Client: The target is the nucleoid-associated protein PHZ_c0369 from Alphaproteobacteria, possibly just one domain of it.

Target sequence: MKDLNSLMKQAQAMQQKLADAQGRIAEMEVEGTSGGGMVKLVLKGTGELARVDLDESLMAPGEGEVVADLIVAAHADAKRKLDEKQAEVMREAAGPFAGMPGMPKLF

Starting minibinder: SRRDDRALEREVMRAVRLFLMSFMAFQRVRRRLARRGGSGDARLAVRVAKRRNQFYQRALQRPIRRVQRSLQ

Co-folded model of the target and the binder:
């Protein structure tokens, strides 16, 4: 980077965008699914489980272990999606610094 | 001079690197607190990581101000 003015402006923008990103990440919601959509759940960026929707077919007697396994799988799906979204927001906030040599990985 | 500009550029880049490293560490500790609840050790770790990130945020302002003055 050969322009000090440009470098300064990029660093200032990064600081502002990272401050904003903390709030954006906390307010994120993602939907995870499993069993072909028989379980759907919503995970917030804070880690809060906001909602779980179970298909009516899962309400039969004796289905408890299957339901539990599908919830675990849906949560894993939601967690993966949340991690991907968080990484995208962080990359955007870091701007040109994200790809520079010597910088930490932000995701 | 070119030498002085390169030195200031390196100073800004180092400060940016340290700030980003401390920011990521703080986010990692915050995520651990959310998963484990509010134990005393977890809350302390969050406070320490937050203070380190704030330190490097302020430290980044010095080379930025030097660049601003050099451009006047």
């Amino acid at each position: 980077m050969k322009d000090l003015n440009s470098l300064m402006k990029q660093a200032q923008a990064m600081q502002q965008k990272l401050a904003d990103a903390q709030g954006r990440i906390a307010e994120m919601e993602v939907e995870g699914t499993s069993g072909g959509g028989m379980v759907k759940l919503v995970l917030k960026g804070t880690g809060e489980l906001a909602r779980v929707d179970l298909d009516e077919s899962l309400m039969a007697p004796g289905e408890g272990e299957v339901v539990a396994d599908l919830i675990v799988a849906a949560h894993a799906d939601a967690k993966r999606k949340l991690d991907e979204k968080q990484a995208e927001v962080m990359r955007e906030a870091a701007g040109p610094f994200a790809g520079m040599p010597g910088m930490p990985k932000l995701f | 001079s070119r030498r002085d500009d390169r030195a200031l550029e390196r100073e800004v880049m180092r400060a940016v690197r340290l700030f980003l490293m401390s920011f990521m560490a703080f986010q990692r500790v915050r995520r651990r607190l959310a998963r484990r609840g509010g134990s005393g050790d977890a809350r302390l770790a969050v406070r320490v990581a937050k203070r380190r990130n704030q330190f490097y945020q302020r430290a980044l302002q010095r080379p930025i101000r030097r660049v601003q003055r050099s451009l006047q």

Consultant: All structures and binding outcomes here are predictions, with no affinity measurements behind them.

Client: The first candidate changes the binder's Leu8 to Met and Glu9 to Asp. In the first helix, Leu8 grazes target Leu4 and Glu9 rests against target Leu7. What happens?

Consultant: It is expected to be a much weaker binder, and the starting design remains the running best. No reliable binding arrangement emerges. The shorter Asp may lose Glu's reach and favor a helix less, but either substitution could be responsible.

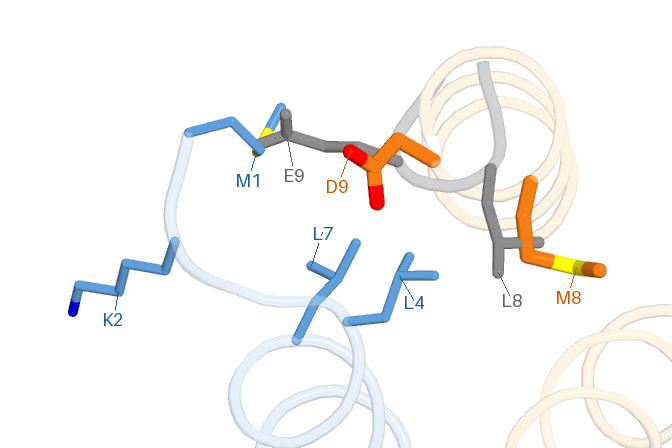
Glu9 to Asp and Leu8 to Met near target Met1, Lys2, Leu4 and Leu7, with old side chains gray, new ones orange and target residues blue. Each close-up shows one of several predicted models, with close polar atoms joined by dashes; the text follows the consensus of the predictions, so the two can differ.

Client: What about Gln27 to Trp with Ser70 to Lys? Gln27 brushes target Gln22, while Ser70, in the second helix, skims target Leu4.

Consultant: The modelled interaction is about the same, so neither is kept. Trp27 lies against target Ile25, Gln86 and Met90, Lys70 meets target Leu4, and binder Arg31 gains a salt bridge to target Asp83. The added contacts bring no clear benefit.

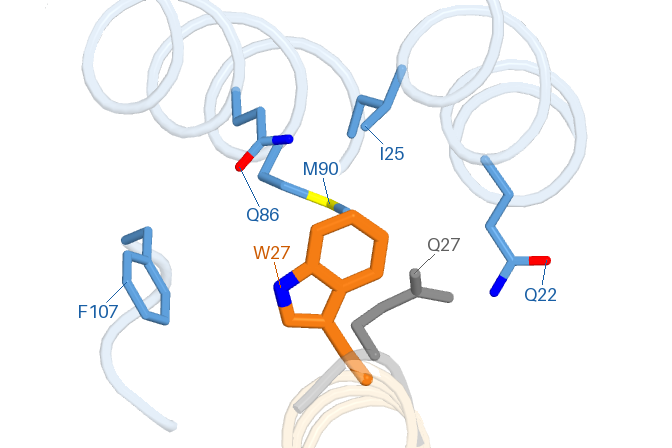
Gln27 to Trp beside target Gln22, Ile25, Gln86, Met90 and Phe107.

Client: Suppose Ala34, just touching target Thr46, goes to Gly, and Leu60, which sits against target Gln15, goes to Glu?

Consultant: That candidate comes out far behind in the prediction and is dropped. Its placement on the target is uncertain. Gly can loosen a helix, and Glu puts a charge where a nonpolar side chain met the target, so both are plausible causes.

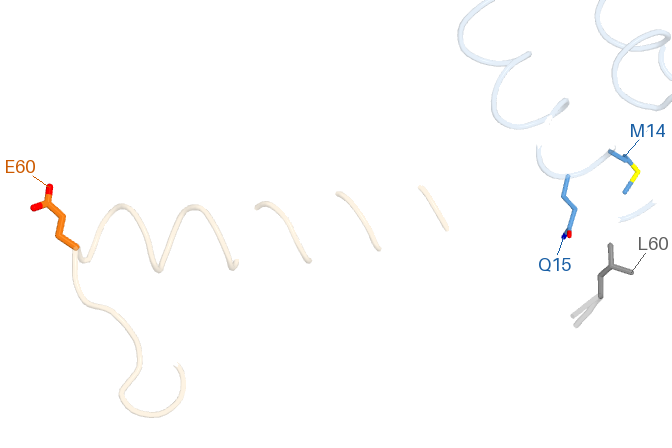
Leu60 to Glu, overlaid on the earlier design's pose, with target Met14 and Gln15.

Client: And Phe26 to Leu with Leu71 to Phe? Phe26 has a glancing contact with target Gln22, and Leu71 leans on target Asn5.

Consultant: The pair is predicted to be harmless but no help, and is set aside. Leu26 has no consistent target partner, while Phe71 keeps the contact with Asn5. Both positions seem peripheral enough to accept another hydrophobic shape.

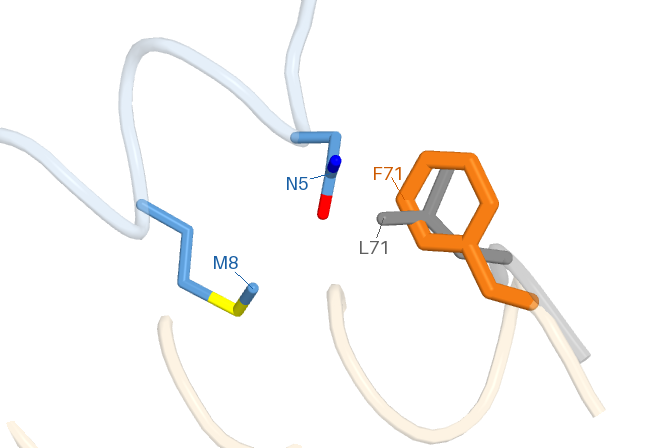
Leu71 to Phe next to target Asn5 and Met8.

Client: How does Arg31 to Met fare alone? In the running best, Arg31 only grazes target Gln86.

Consultant: Predicted binding hardly moves, and Arg stays. Met31 brushes target Gly45 and Gln86, so one marginal contributor probably replaces another.

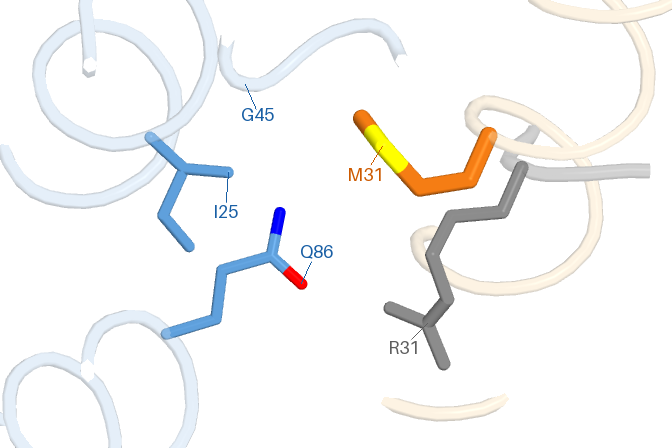
Arg31 to Met with target Ile25, Gly45 and Gln86.

Client: What does Gln68 to Trp do? This second-helix Gln lies against target Met8.

Consultant: It comes out level in the prediction and is not adopted. Trp68 also contacts Met8. Aromatic rings often pair well with methionine, but this one finds no new partner, which may explain the lack of gain.

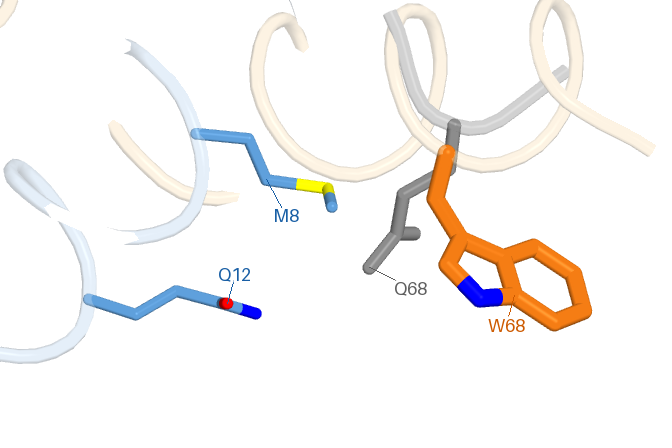
Gln68 to Trp near target Met8 and Gln12.

Client: Consider Leu8 to Asn with Met13 to Leu. Leu8 lightly touches target Leu4, and Met13 nestles among target Phe97, Met100 and Met103.

Consultant: The modelled interaction gets weaker, so the starting design stands. Asn8 and binder Glu9 now contact target Leu4. Leu13 keeps Phe97 and gains target Leu7, but loses both methionines. Branched Leu may follow that loop less well than flexible Met, although Asn, a poor helix former, could also be the cause.

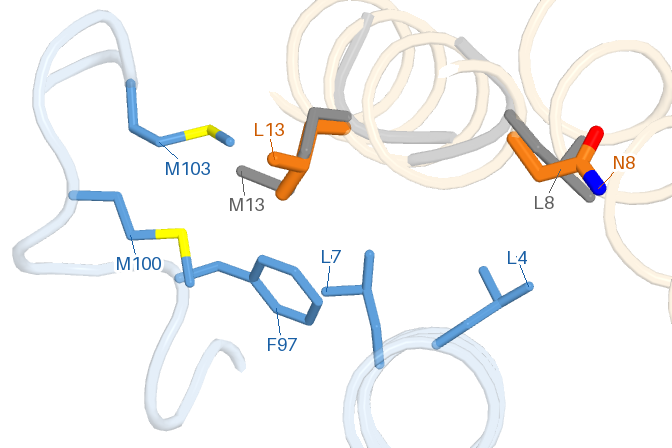
Met13 to Leu and Leu8 to Asn among target Leu4, Leu7, Phe97, Met100 and Met103.

Client: What about Phe19 to Ala? Its ring, on the first helix, presses against target Met14 and Leu18.

Consultant: This is expected to be a stronger binder, and it becomes the running best. Ala19 only skims those residues, and binder Gln61 loses its hydrogen bond to target Gln15. However, binder Leu20 gains target Ala94, and binder Phe23 gains target Ala21 and Ile25. The ring may have been acting as a spacer, keeping its neighbors from settling onto the target.

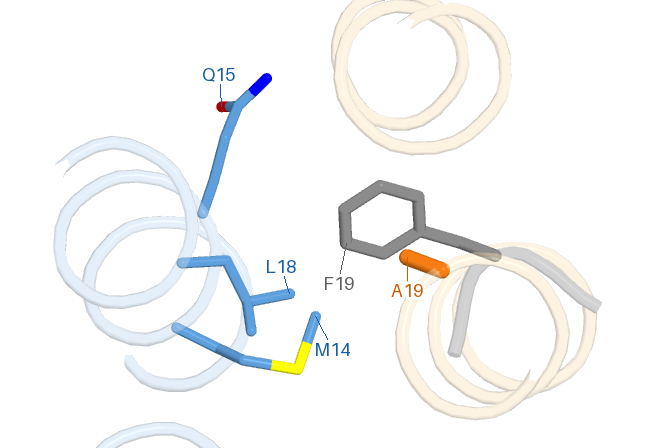
Phe19 to Ala facing target Met14, Gln15 and Leu18.

Client: With Ala19 in place, what of Val16 to Phe and Gln27 to Thr? Val16 sits among target Met14, Phe97 and Met103, and Gln27 now meets target Ile25.

Consultant: The combination is predicted to be very harmful and is discarded. No dependable complex emerges. Phe may be too large for the space around Val16, and Thr is short and less comfortable in a helix, but their effects cannot be separated.

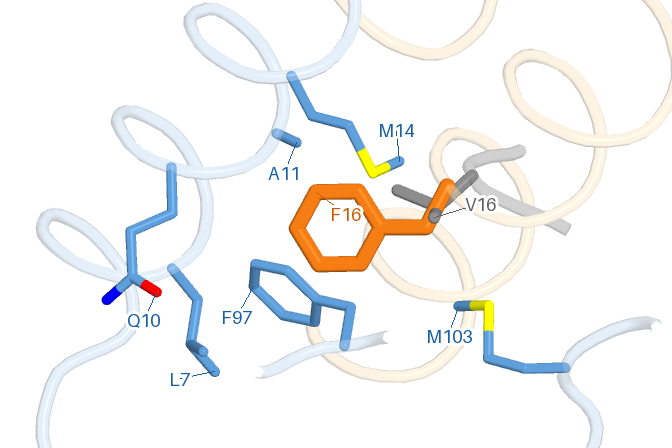
Val16 to Phe amid target Leu7, Gln10, Ala11, Met14, Phe97 and Met103.

Client: Take Glu9 to Arg with Asn53 to Phe. Glu9 contacts target Leu7, while Asn53, in the second helix, has no regular partner on the target.

Consultant: Expected binding is essentially unchanged, and neither is carried forward. Arg9 still meets Leu7, as binder Met13 now does, and Phe53 reaches target Leu18 and Gln22. Binder Gln57 shifts from Leu18 to target Gln15, hydrogen bonding to its backbone. These changes could be individually minor or could cancel out.

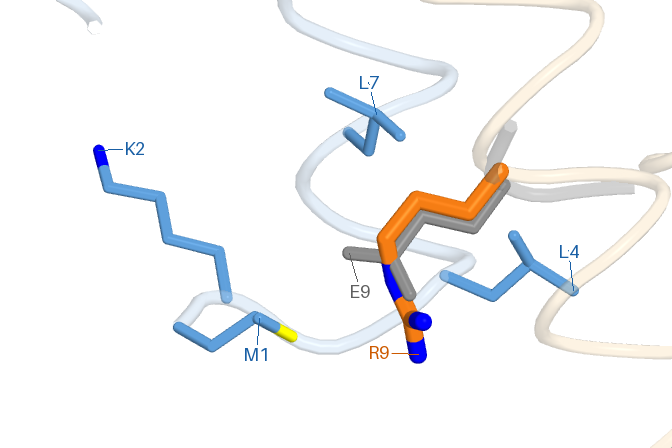
Glu9 to Arg beside target Met1, Lys2, Leu4 and Leu7.

Client: And Met21 to Gln with Arg30 to Gln? Met21 rests on target Pro104, and Arg30 brushes target Gln22, Ile25, Ala26 and Gly45.

Consultant: The candidate is neither ahead nor behind in the prediction, so the running best holds. Gln21 keeps Pro104, and Gln30 settles against target Thr46. Gln is about as long as Met, which may be enough to preserve the proline contact.

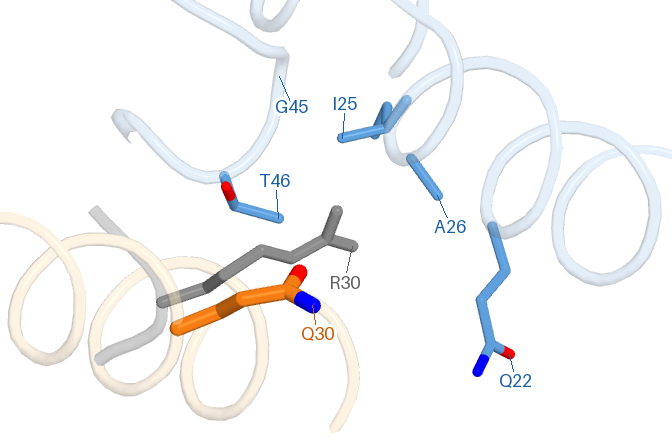
Arg30 to Gln near target Gln22, Ile25, Ala26, Gly45 and Thr46.

Client: What if Arg30 to Gln is paired with Gln27 to Leu? Arg30 has those same light contacts, and Gln27 lies against target Ile25.

Consultant: The modelled interaction gets stronger, and both substitutions join Ala19 in the running best. Leu27 contacts target Ile25 and Met90, Gln30 meets target Thr46, and binder Arg31 gains target Leu82. Leu plausibly suits that nonpolar patch better than Gln. Still, neither substitution appears alone, and Trp27 reached the patch without benefit in an earlier design, so the credit belongs to the pair.

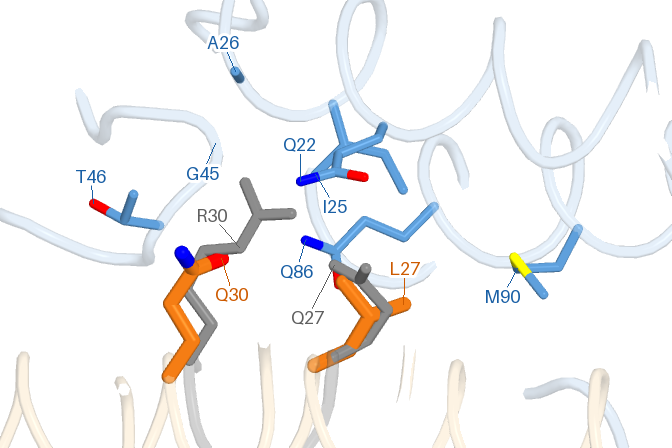
Gln27 to Leu and Arg30 to Gln with target Gln22, Ile25, Ala26, Gly45, Thr46, Gln86 and Met90.

Client: How does Arg31 to Met do in this setting? Arg31 now has a salt bridge to target Asp83, a hydrogen bond to Gln86 and contact with Leu82, while lying near the like charge of Lys79.

Consultant: It is predicted to make little difference and is not kept. Met31 lies against target Gly47, Lys79 and Leu82. Losing the polar bonds may be balanced by nonpolar contact and relief from charge repulsion.

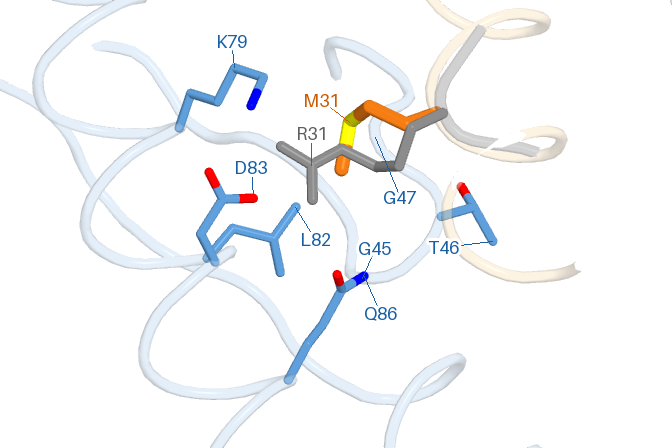
Arg31 to Met among target Gly45, Thr46, Gly47, Lys79, Leu82, Asp83 and Gln86.

Client: What about Glu9 to Arg by itself? Glu9 still rests against target Leu7.

Consultant: It comes out behind in the prediction, so Glu stays. Arg9 touches target Met1, Leu4 and Leu7, and binder Met13 gains Leu7. Farther along the binder, Gln30 trades target Thr46 for a hydrogen bond to the backbone of Gly45, Arg31 moves away from target Leu82 and Lys79, and Arg35 meets Lys79. The contacts give no clear explanation. Since Arg9 was tolerated alongside Phe53 in an earlier design, its cost may depend on context.

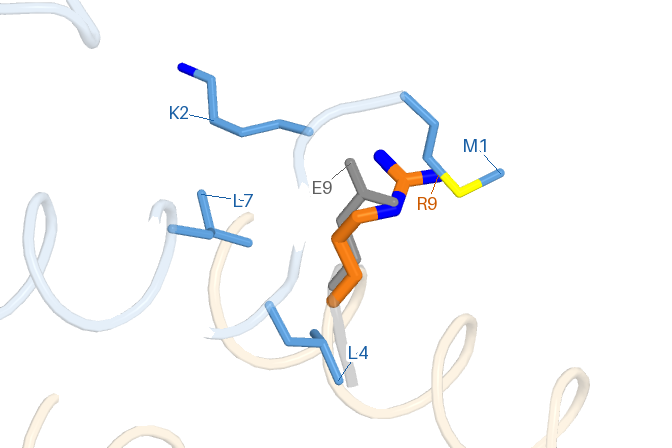
Glu9 to Arg with target Met1, Lys2, Leu4 and Leu7.

Client: And Val16 to Ile, where Val contacts target Met14, Phe97 and Met103?

Consultant: Modelled binding stays about level, and Val is retained. Ile16 keeps those partners and adds target Ala11. The site seems to accommodate one extra carbon without rewarding it.

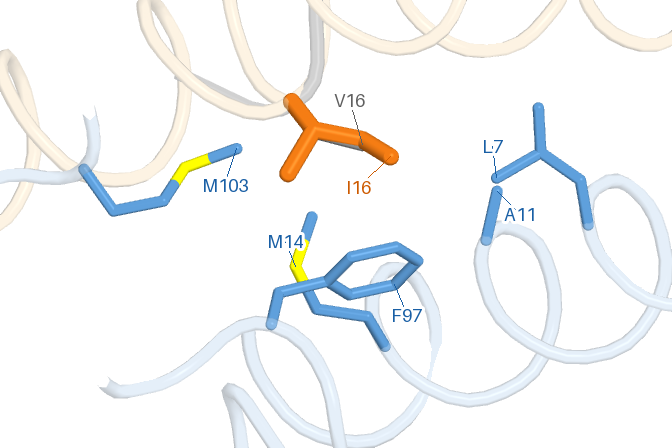
Val16 to Ile surrounded by target Leu7, Ala11, Met14, Phe97 and Met103.

Client: What does Arg31 to Gln do, given Arg's bonds to target Asp83 and Gln86, its contact with Leu82 and its closeness to Lys79?

Consultant: It is predicted to be harmless, with no gain, so Arg remains. Gln31 hydrogen bonds to both Asp83 and Gln86. With Met also tolerated, the salt bridge appears dispensable, perhaps because nearby Lys79 offsets its value.

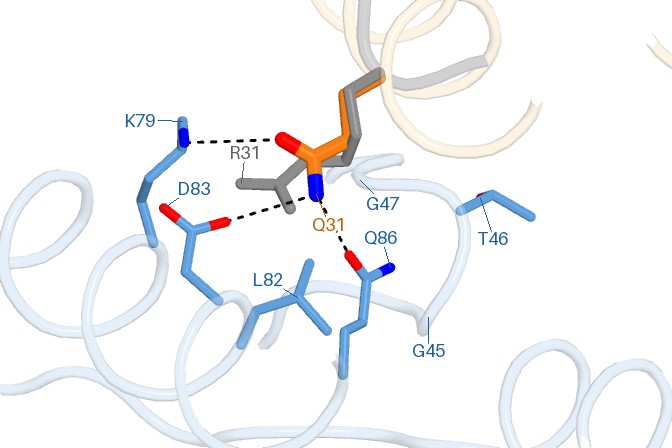
Arg31 to Gln near target Gly45, Thr46, Gly47, Lys79, Leu82, Asp83 and Gln86.

Client: Which design is best overall?

Consultant: The one carrying Phe19 to Ala, Gln27 to Leu and Arg30 to Gln. It has a confidently modelled interface and is expected to be a much stronger binder than the starting design.

Final sequence: SRRDDRALEREVMRAVRLALMSFMAFLRVQRRLARRGGSGDARLAVRVAKRRNQFYQRALQRPIRRVQRSLQ

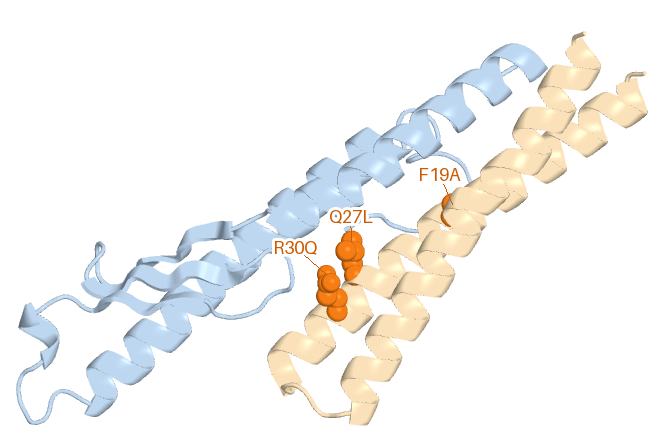
The whole final complex, with the target pale blue, the binder pale orange and side chains that differ from the start as orange spheres.

Client: What does this target want from a binder?

Consultant: The predictions favor a largely hydrophobic face along the first helix. Binder Met13 and Val16 meet target Phe97, with Val16 also reaching Met14 and Met103. Binder Leu20, Phe23, Met24 and Leu27 cover the surface formed by target Leu18, Ile25, Met90 and their neighbors. From the second helix, Leu60, Ile64 and Val67 line the target helix from Leu4 to Gln15. Many of these roles rest on modelled contacts alone.

Fit appears to matter more than bulk. The predictions favor small Ala at binder position 19, Val or Ile at 16, and Leu27 together with Gln30. Position 31 accepts Arg, Met or Gln, while larger aromatics at 68 and 71 bring no evident gain.

They disfavor Phe at 19 and, in the final design, Arg at 9. They also argue against the pairs Met8 with Asp9, Asn8 with Leu13, Phe16 with Thr27, and Gly34 with Glu60, though the responsible member of each is unknown.